# Supplementary Note: A nanobody interface on a fungal HIT domain-containing protein

## The covered surface

The binder covers a patch of its target made mostly of helix, with a short strand and loop alongside. The patch mixes acidic, basic and greasy side chains, so a binder has to match charge as well as shape. The target is a HIT domain-containing protein from Sordariomycetes, and the binder is a nanobody. Every structure and every binding outcome described here is computed; none has been measured.

Target sequence: MLQKIKEVFRYLANLQWAEHFQKKCIFCNIKANEIIVENDLCIAINNITNAGEAHWLILPRSHIRDIENLSSEHLELLRSMDELKRLLLSRRPGLSPSEIHSGYHRGGRIFFGRFSFLRFRFPDTISVHHLHLHVIVRPQFLKKWFKYPPWLPLMWKSDEKLLREVEKLASKGMMIKRVY

Starting nanobody sequence: QVQLVESGGGLVQAGGSLRLSCAVSGRTVDVFSMGWFRQAPGKEREFVAGIRPFTGTTYVADSAKGRFTISRDNAKNSVYLQMDSLKPEDTALYYCAAGEGATRRQMLNPAEYDYWGQGTQVTVSS

Predicted structure:
């Protein structure tokens, strides 16, 4: 208990509270032997710092910083990432939906950003600036609650919610085009 | 245990149509990359069409493009190959296959498939 609490405090202390740029992307050069499953747009790998019974990272082959850089144009990409999630989960029979925790960390954002003297910045909670979907099977409680917090939408976003939002935006675009 | 059973083959005149079926048992069909392959006597097994798990993205070999359509019916746990405008060179033993590779390159390669059906003969007369 105490050691896991110390790990969480160390994690929070190491968050990047100011905007920074990563010069090197370790996820752009994933070796073939690290790939568990793949499709044309995405790959899946094991997370080195496992947070549950299993912990996968699903990432696009192309370099995209985070979910704050996604639009309706990325619908096919998000569906391809969801395909690999479902494929991985299909290999583990008997899992209930409550045993699976998946989503994205949120990138740094500026509140009130039009006025520089009134800016408020949410911390960048992403360790590697290459979009990656976390999929955690039977997550450890403290790690889920503090590193992957479903209760804190400023830090964490469910992949199911993101996909629904992007699907809705893409559907709206089609409807607008057809109104004439 | 996963099993694949093809049906729907037969004799047809050139320009005709056939629909091949592949019934999958043991697991739900949408967890697999499903492929149709064909083998003429004395030739190697060649890719005809494939469909990815879940998303259902399809690939069709150049020789069959515009004439053959692959589809999946999850309710019947089956995959279909609709073959139109058949030619005598389409004569072959057609196989259904299931595997885990979800890239185009993997799906073109017979070695990437773990489960195979017995095959169904398609003969196209001139």
């Amino acid at each position: 208990m105490l050691q896991k609490i110390k790990e969480v405090f160390r994690y929070l202390a190491n968050l990047q509270w100011a905007e920074h740029f990563q010069k090197k992307c370790i996820f752009c050069n994933i070796k073939a032997n690290e790939i568990i499953v793949e499709n044309d747009l995405c790959i899946a790998i094991n997370n080195i710092t496992n947070a549950g019974e299993a912990h996968w990272l699903i990432l696009p082959r192309s370099h995209i910083r985070d979910i704050e850089n996604l639009s309706s144009e990325h619908l096919e990409l998000l569906r391809s990432m969801d395909e690999l999630k479902r494929l991985l989960l299909s290999r583990r029979p008997g899992l209930s939906p409550s045993e699976i925790h998946s989503g994205y960390h949120r990138g740094g954002r500026i509140f009130f950003g039009r006025f520089s003297f009134l800016r408020f910045r949410f911390p960048d909670t992403i360790s590697v600036h290459h979009l990656h979907l976390h999929v955690i099977v039977r997550p450890q409680f403290l790690k889920k609650w503090f590193k992957y917090p479903p209760w804190l939408p400023l830090m964490w976003k469910s992949d199911e919610k993101l996909l629904r939002e992007v699907e809705k935006l893409a559907s709206k675009g089609m409807m607008i085009k057809r109104v004439y | 245990q996963v099993q694949l059973v093809e049906s729907g083959g037969g004799l047809v005149q050139a320009g005709g149509s056939l629909r091949l079926s592949c019934a999958v048992s043991g697991r739900t069909v949408d967890v697999f990359s499903m492929g149709w392959f064909r083998q003429a006597p004395g030739k190697e097994r060649e890719f005809v069409a494939g469909i990815r798990p879940f998303t259902g993205t399809t690939y069709v070999a150049d020789s069959a493009k515009g004439r053959f359509t692959i589809s999946r019916d999850n309710a019947k746990n089956s995959v279909y190959l609709q073959m139109d405008s058949l030619k005598p060179e389409d004569t072959a033993l057609y196989y259904c296959a299931a595997g885990e590779g979800a890239t185009r390159r993997q799906m073109l390669n017979p070695a990437e498939y773990d489960y195979w059906g017995q095959g169904t003969q398609v003969t196209v007369s001139s």

On the target, the helices contribute E76, R79, S80, E83, R86, L87, S90 and R91. E38 and N39 lie in a strand, with D40 and R61 in loops.

In the starting model, binder CDR2 supplies R52, which forms salt bridges with D40 and E83, and F54, which lies against E83, R86 and L87. T55 hydrogen-bonds to E83, and Y59 to D40. In CDR3, E100 pairs with R91, A102 and T103 rest on the strand, and the backbone of R104 hydrogen-bonds to D40. Each candidate below is compared with the parent, the best design so far.

## The CDR1 edge and the CDR3 loop

The first candidate carries V31I in CDR1 and D114A late in CDR3. Its predicted affinity is essentially unchanged, and the parent stays. V31 touches target L87 and S90 only lightly, and I31 does the same. Residue 114 has no lasting contact in either form. Isoleucine is only slightly larger than valine and equally greasy, which probably explains the small effect.

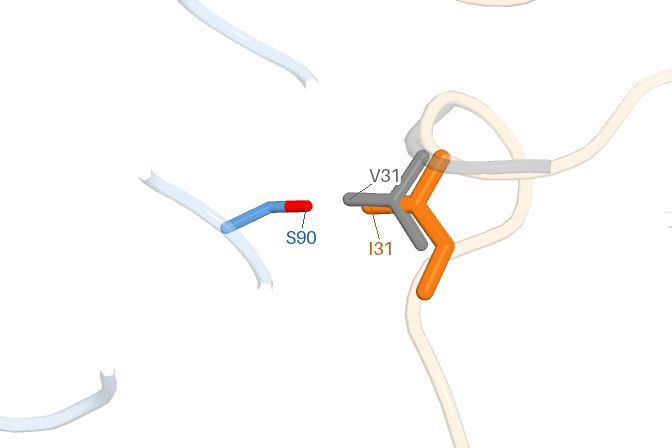
Close-up of V31I beside target S90, with the old side chain gray, the new one orange and the target blue. Throughout, dashed lines are the polar contacts of just the one model drawn; only those that persist from model to model count as bonds in the text.

The next candidate, T103N/R104H, changes two neighbors in CDR3. It ranks far worse, so the parent is kept. T103 sits against E38 and N39; N103 shifts to N39 and D40, giving up E38. The backbone hydrogen bond from position 104 to D40 survives. The lost contact with E38 may contribute, but the contacts do not account for so large a drop.

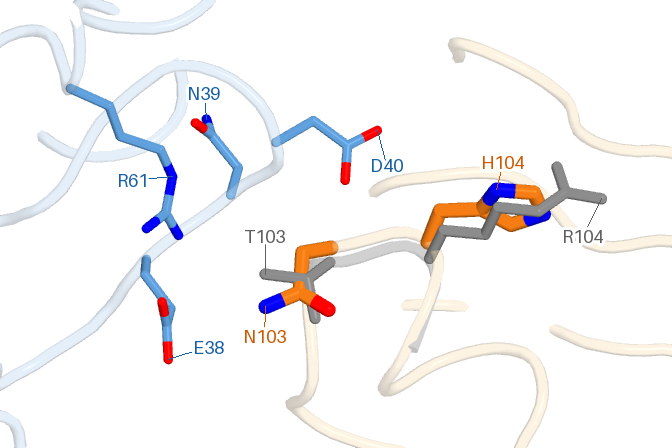
Close-up of T103N/R104H near target E38, N39, D40 and R61.

T103E/R104P alters the same pair. Predicted binding is far weaker, and the parent again stands. The model no longer places the binder with confidence, so the new contacts cannot be read. A likely factor is charge: E103 would bring a negative side chain to a spot where T103 had rested beside acidic E38, with D40 close by.

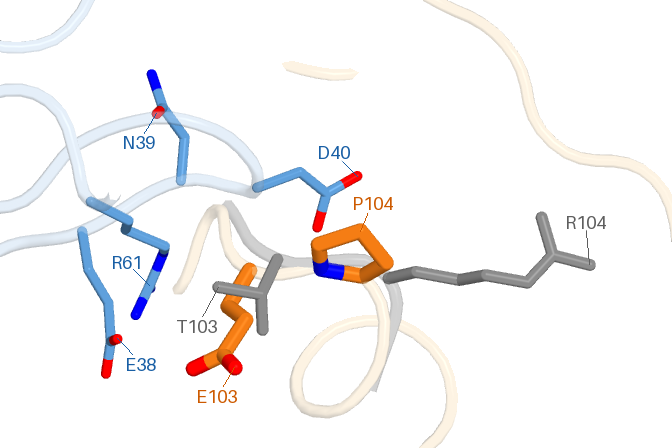
T103E/R104P laid onto the earlier design's pose, near target E38, N39, D40 and R61.

## CDR2 against the helices

R27E/P53E joins a CDR1 substitution to one in CDR2. Predicted affinity falls sharply, and the parent is retained. R27 had no lasting contact, while P53 only grazed E83. No reliable placement emerges for the new pair. Putting a glutamate at position 53, close to the target's own E83, probably invites repulsion.

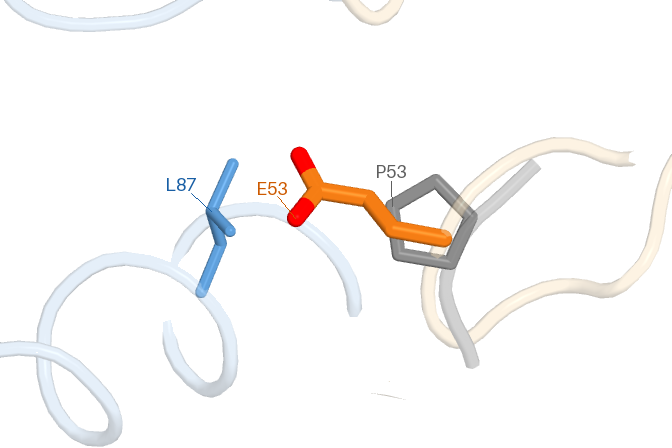
P53E laid onto the earlier design's pose, near target L87.

In Y59H/T103L, one substitution falls in CDR2 and the other in CDR3. The candidate ranks far below the parent, which remains in place. Y59 had hydrogen-bonded to D40, and T103 had rested on E38 and N39; neither replacement can be placed reliably. Leucine is greasy and suits this polar, acidic edge poorly, which may be part of the reason.

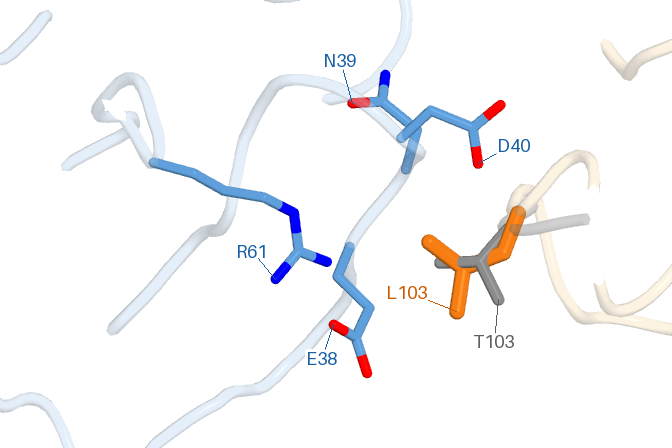
Close-up of T103L near target E38, N39, D40 and R61.

R52Y/F54A replaces two of the main CDR2 contact residues. Predicted binding is much weaker, and the parent carries on. R52 had bridged D40 and E83 while also resting on N39, and F54 had covered E83, R86 and L87. The modelled pose is now uncertain. Tyrosine lacks arginine's positive charge and alanine lacks phenylalanine's bulk, so both anchors are plausibly lost.

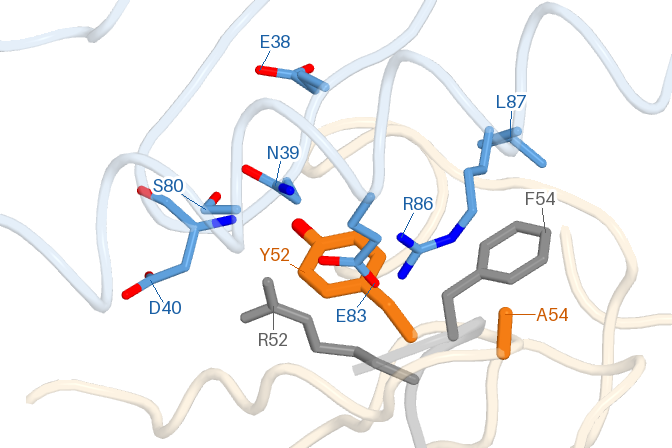
Close-up of R52Y/F54A near target D40, E83, R86 and L87.

R52Q/R104Y removes an arginine from CDR2 and another from CDR3. This candidate, too, ranks far worse, leaving the parent unchanged. The salt bridges of R52 and the backbone hydrogen bond of R104 to D40 can no longer be seen in a trustworthy pose. Both replacements are uncharged, which probably costs attraction to D40 and E83.

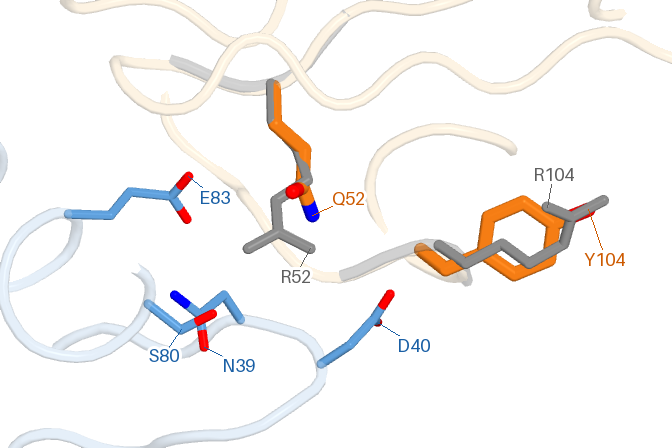
R52Q/R104Y laid onto the earlier design's pose, near target N39, D40 and E83.

R52Y/F54E returns to the two CDR2 positions, now with an acid at 54. The predicted loss is large, and the parent holds. As before, R52 had served D40 and E83, and F54 had covered E83, R86 and L87; the replacements have no dependable placement. Together they swap a positive charge for a negative one near acidic E83, a likely penalty even with R86 nearby.

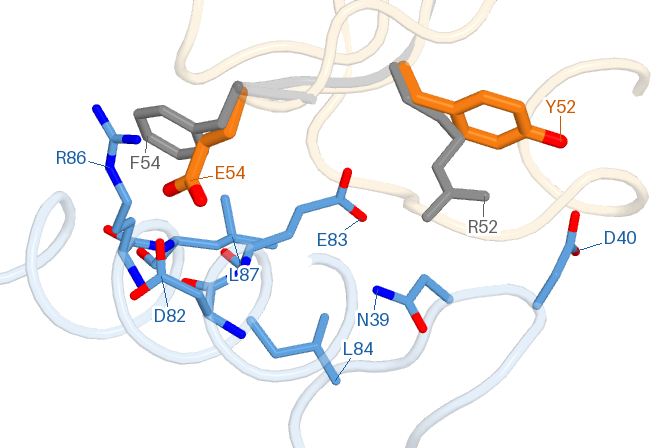
R52Y/F54E laid onto the earlier design's pose, near target D40, E83, R86 and L87.

P53Y/F54Y puts two tyrosines side by side in CDR2. Predicted affinity drops steeply, and the parent is kept. P53 had brushed E83, and F54 had lain across E83, R86 and L87, but the new contacts are unresolved. Y54 keeps the aromatic ring and adds a polar group, while Y53 is much bulkier than proline. Crowding is one possible cause, though the pair cannot show which change matters more.

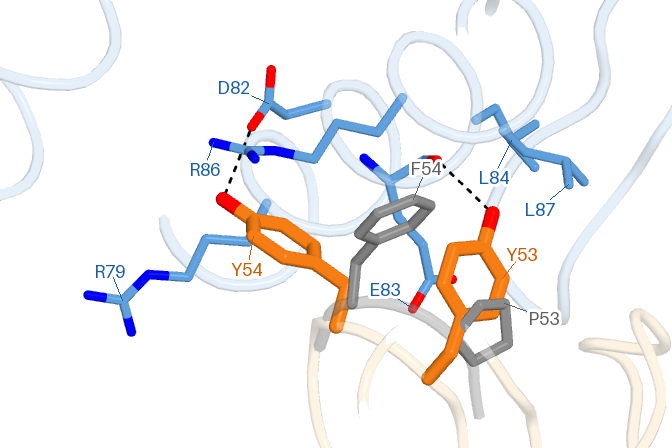
Close-up of P53Y/F54Y near target E83, R86 and L87.

## The end of CDR2 and the CDR3 loop

T57I/M107L pairs a substitution late in CDR2 with one in CDR3. It ranks better than the parent and replaces it, so I57 and L107 are carried forward. T57 had no lasting contact, whereas I57 lightly touches E76. Position 107 makes no lasting contact before or after. Elsewhere, P53 now rests against L87. That added greasy contact may help, but the gain cannot be assigned to either substitution.

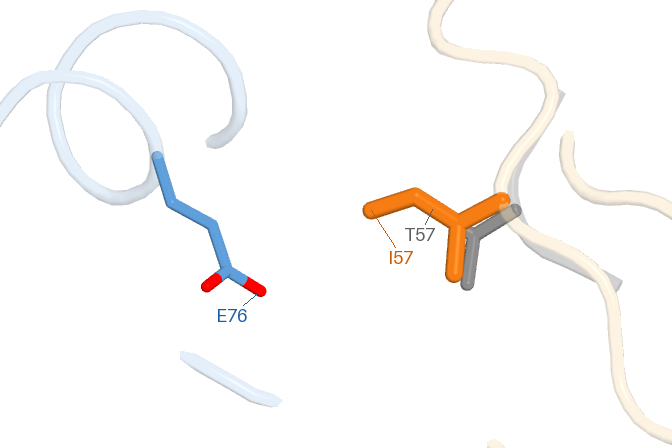
Close-up of T57I beside target E76.

S33A/T103H is built on this new parent. Predicted binding is stronger again, and the candidate becomes the parent, with A33 and H103 carried forward. Residue 33 makes no lasting contact in either form. H103 stays on E38 and N39, as T103 did, while the neighboring binder residue R105 gains a salt bridge with E38. That pairing of opposite charges is the likeliest visible source of the improvement.

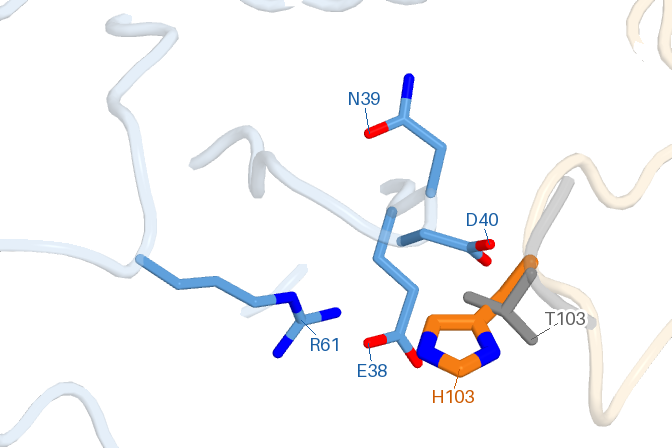
Close-up of T103H near target E38, N39, D40 and R61.

T55S/H103T trims a CDR2 side chain and restores threonine at 103. The candidate ranks worse, and the parent stays. S55 keeps both the contact and the hydrogen bond that T55 made with E83. T103 still rests on E38 and N39, but the salt bridge between R105 and E38 disappears. Losing that charge pair probably accounts for some of the decline.

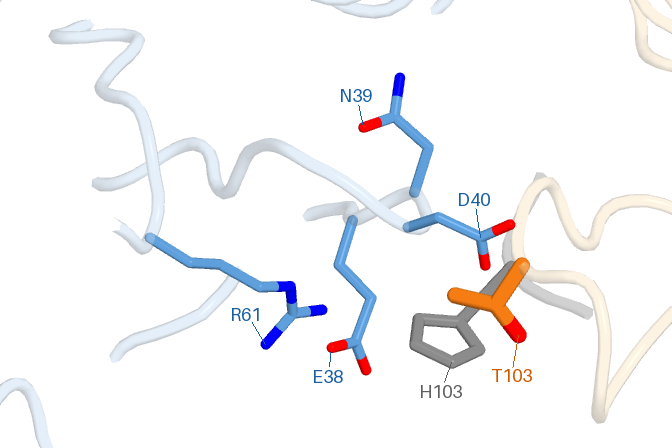
Close-up of H103T near target E38, N39, D40 and R61.

H103T/R104L keeps T55 and changes the next CDR3 residue instead. Predicted affinity falls a long way, so the parent is unchanged. T103 rests on E38 and N39, L104 keeps the backbone hydrogen bond to D40, and the bridge from R105 to E38 is again absent. Replacing the charged R104 with greasy leucine may add to the loss near these acids, though the listed contacts do not show how.

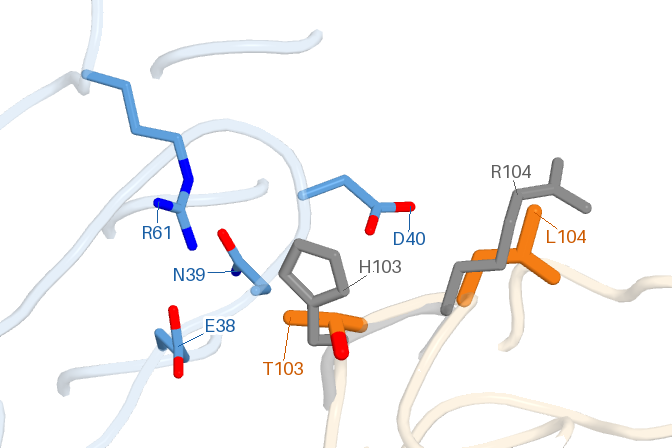
Close-up of H103T/R104L near target E38, N39, D40 and R61.

## Charged and polar anchors of CDR2 and CDR3

R52A/Y59F alters the two CDR2 residues that meet D40. Predicted binding is far weaker, and the parent remains. R52 had formed salt bridges with D40 and E83, and Y59 a hydrogen bond with D40; the model gives no secure placement for the replacements. Alanine has no charge and phenylalanine lacks tyrosine's hydroxyl, so D40 plausibly loses both partners.

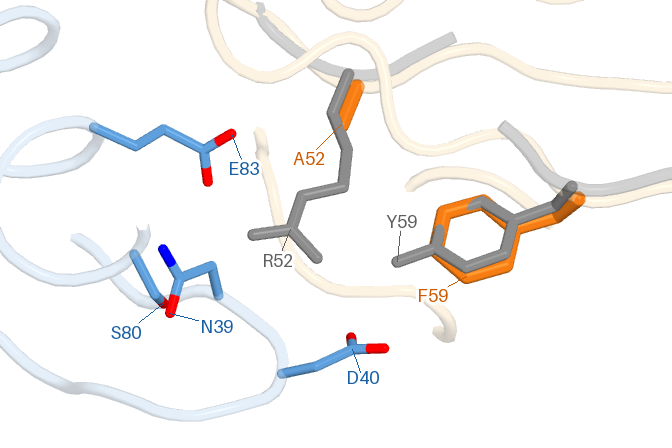
Close-up of R52A/Y59F near target N39, D40 and E83.

E100W/H103S changes two CDR3 positions. It ranks far worse, and the parent is kept. E100 had formed a salt bridge with R91 and a hydrogen bond to it through its own backbone; W100 only grazes L87 and S90. S103 keeps N39 but gives up E38. The R27 side chain gains a hydrogen bond to the backbone of S90, evidently too little to compensate. The missing charge pair with R91 is a probable contributor.

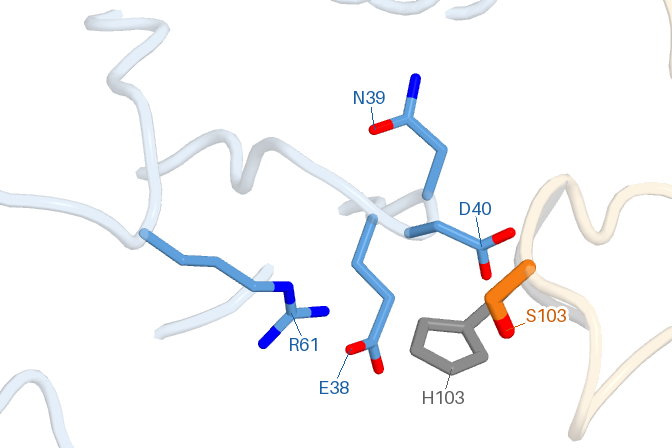
Close-up of H103S near target E38, N39, D40 and R61.

The overall best is therefore the S33A/T103H candidate, which also carries T57I and M107L. It ranks far better than the starting design, and its modelled interface is confident.

Final nanobody sequence: QVQLVESGGGLVQAGGSLRLSCAVSGRTVDVFAMGWFRQAPGKEREFVAGIRPFTGITYVADSAKGRFTISRDNAKNSVYLQMDSLKPEDTALYYCAAGEGAHRRQLLNPAEYDYWGQGTQVTVSS

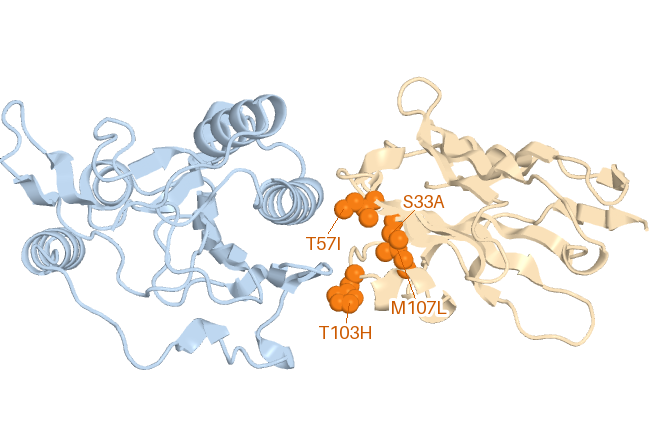
The whole final complex, with the target pale blue, the binder pale orange and the side chains that differ from the start shown as orange spheres.

## What this target wants from a binder

The predictions favor a positive side chain at binder position 52, facing D40 and E83: tyrosine, glutamine and alanine all appear in much weaker candidates. They also favor phenylalanine at 54 against E83, R86 and L87, and tyrosine at 59 near D40. At 100, an acid suits R91. Every one of these replacements came with a second substitution, so the individual costs remain uncertain.

Along the strand, histidine at 103 is the best choice seen, and it appears together with the salt bridge between R105 and E38. Threonine there is workable but ranks lower in the pairs tested, while asparagine, glutamate, leucine and serine all occur in far weaker ones. Arginine at 104 is also best left alone. Histidine and leucine kept its backbone hydrogen bond, yet their candidates still fell far, for reasons the contacts leave open.

The predictions advise against acids at 53 or 103, close to the target's E83 and E38, and against giving up charged partners for greasy or neutral ones. Positions 31 and 114 tolerated their joint change. One caution applies to the final model: R105 also lies near target R61, a like charge that could offset part of its benefit.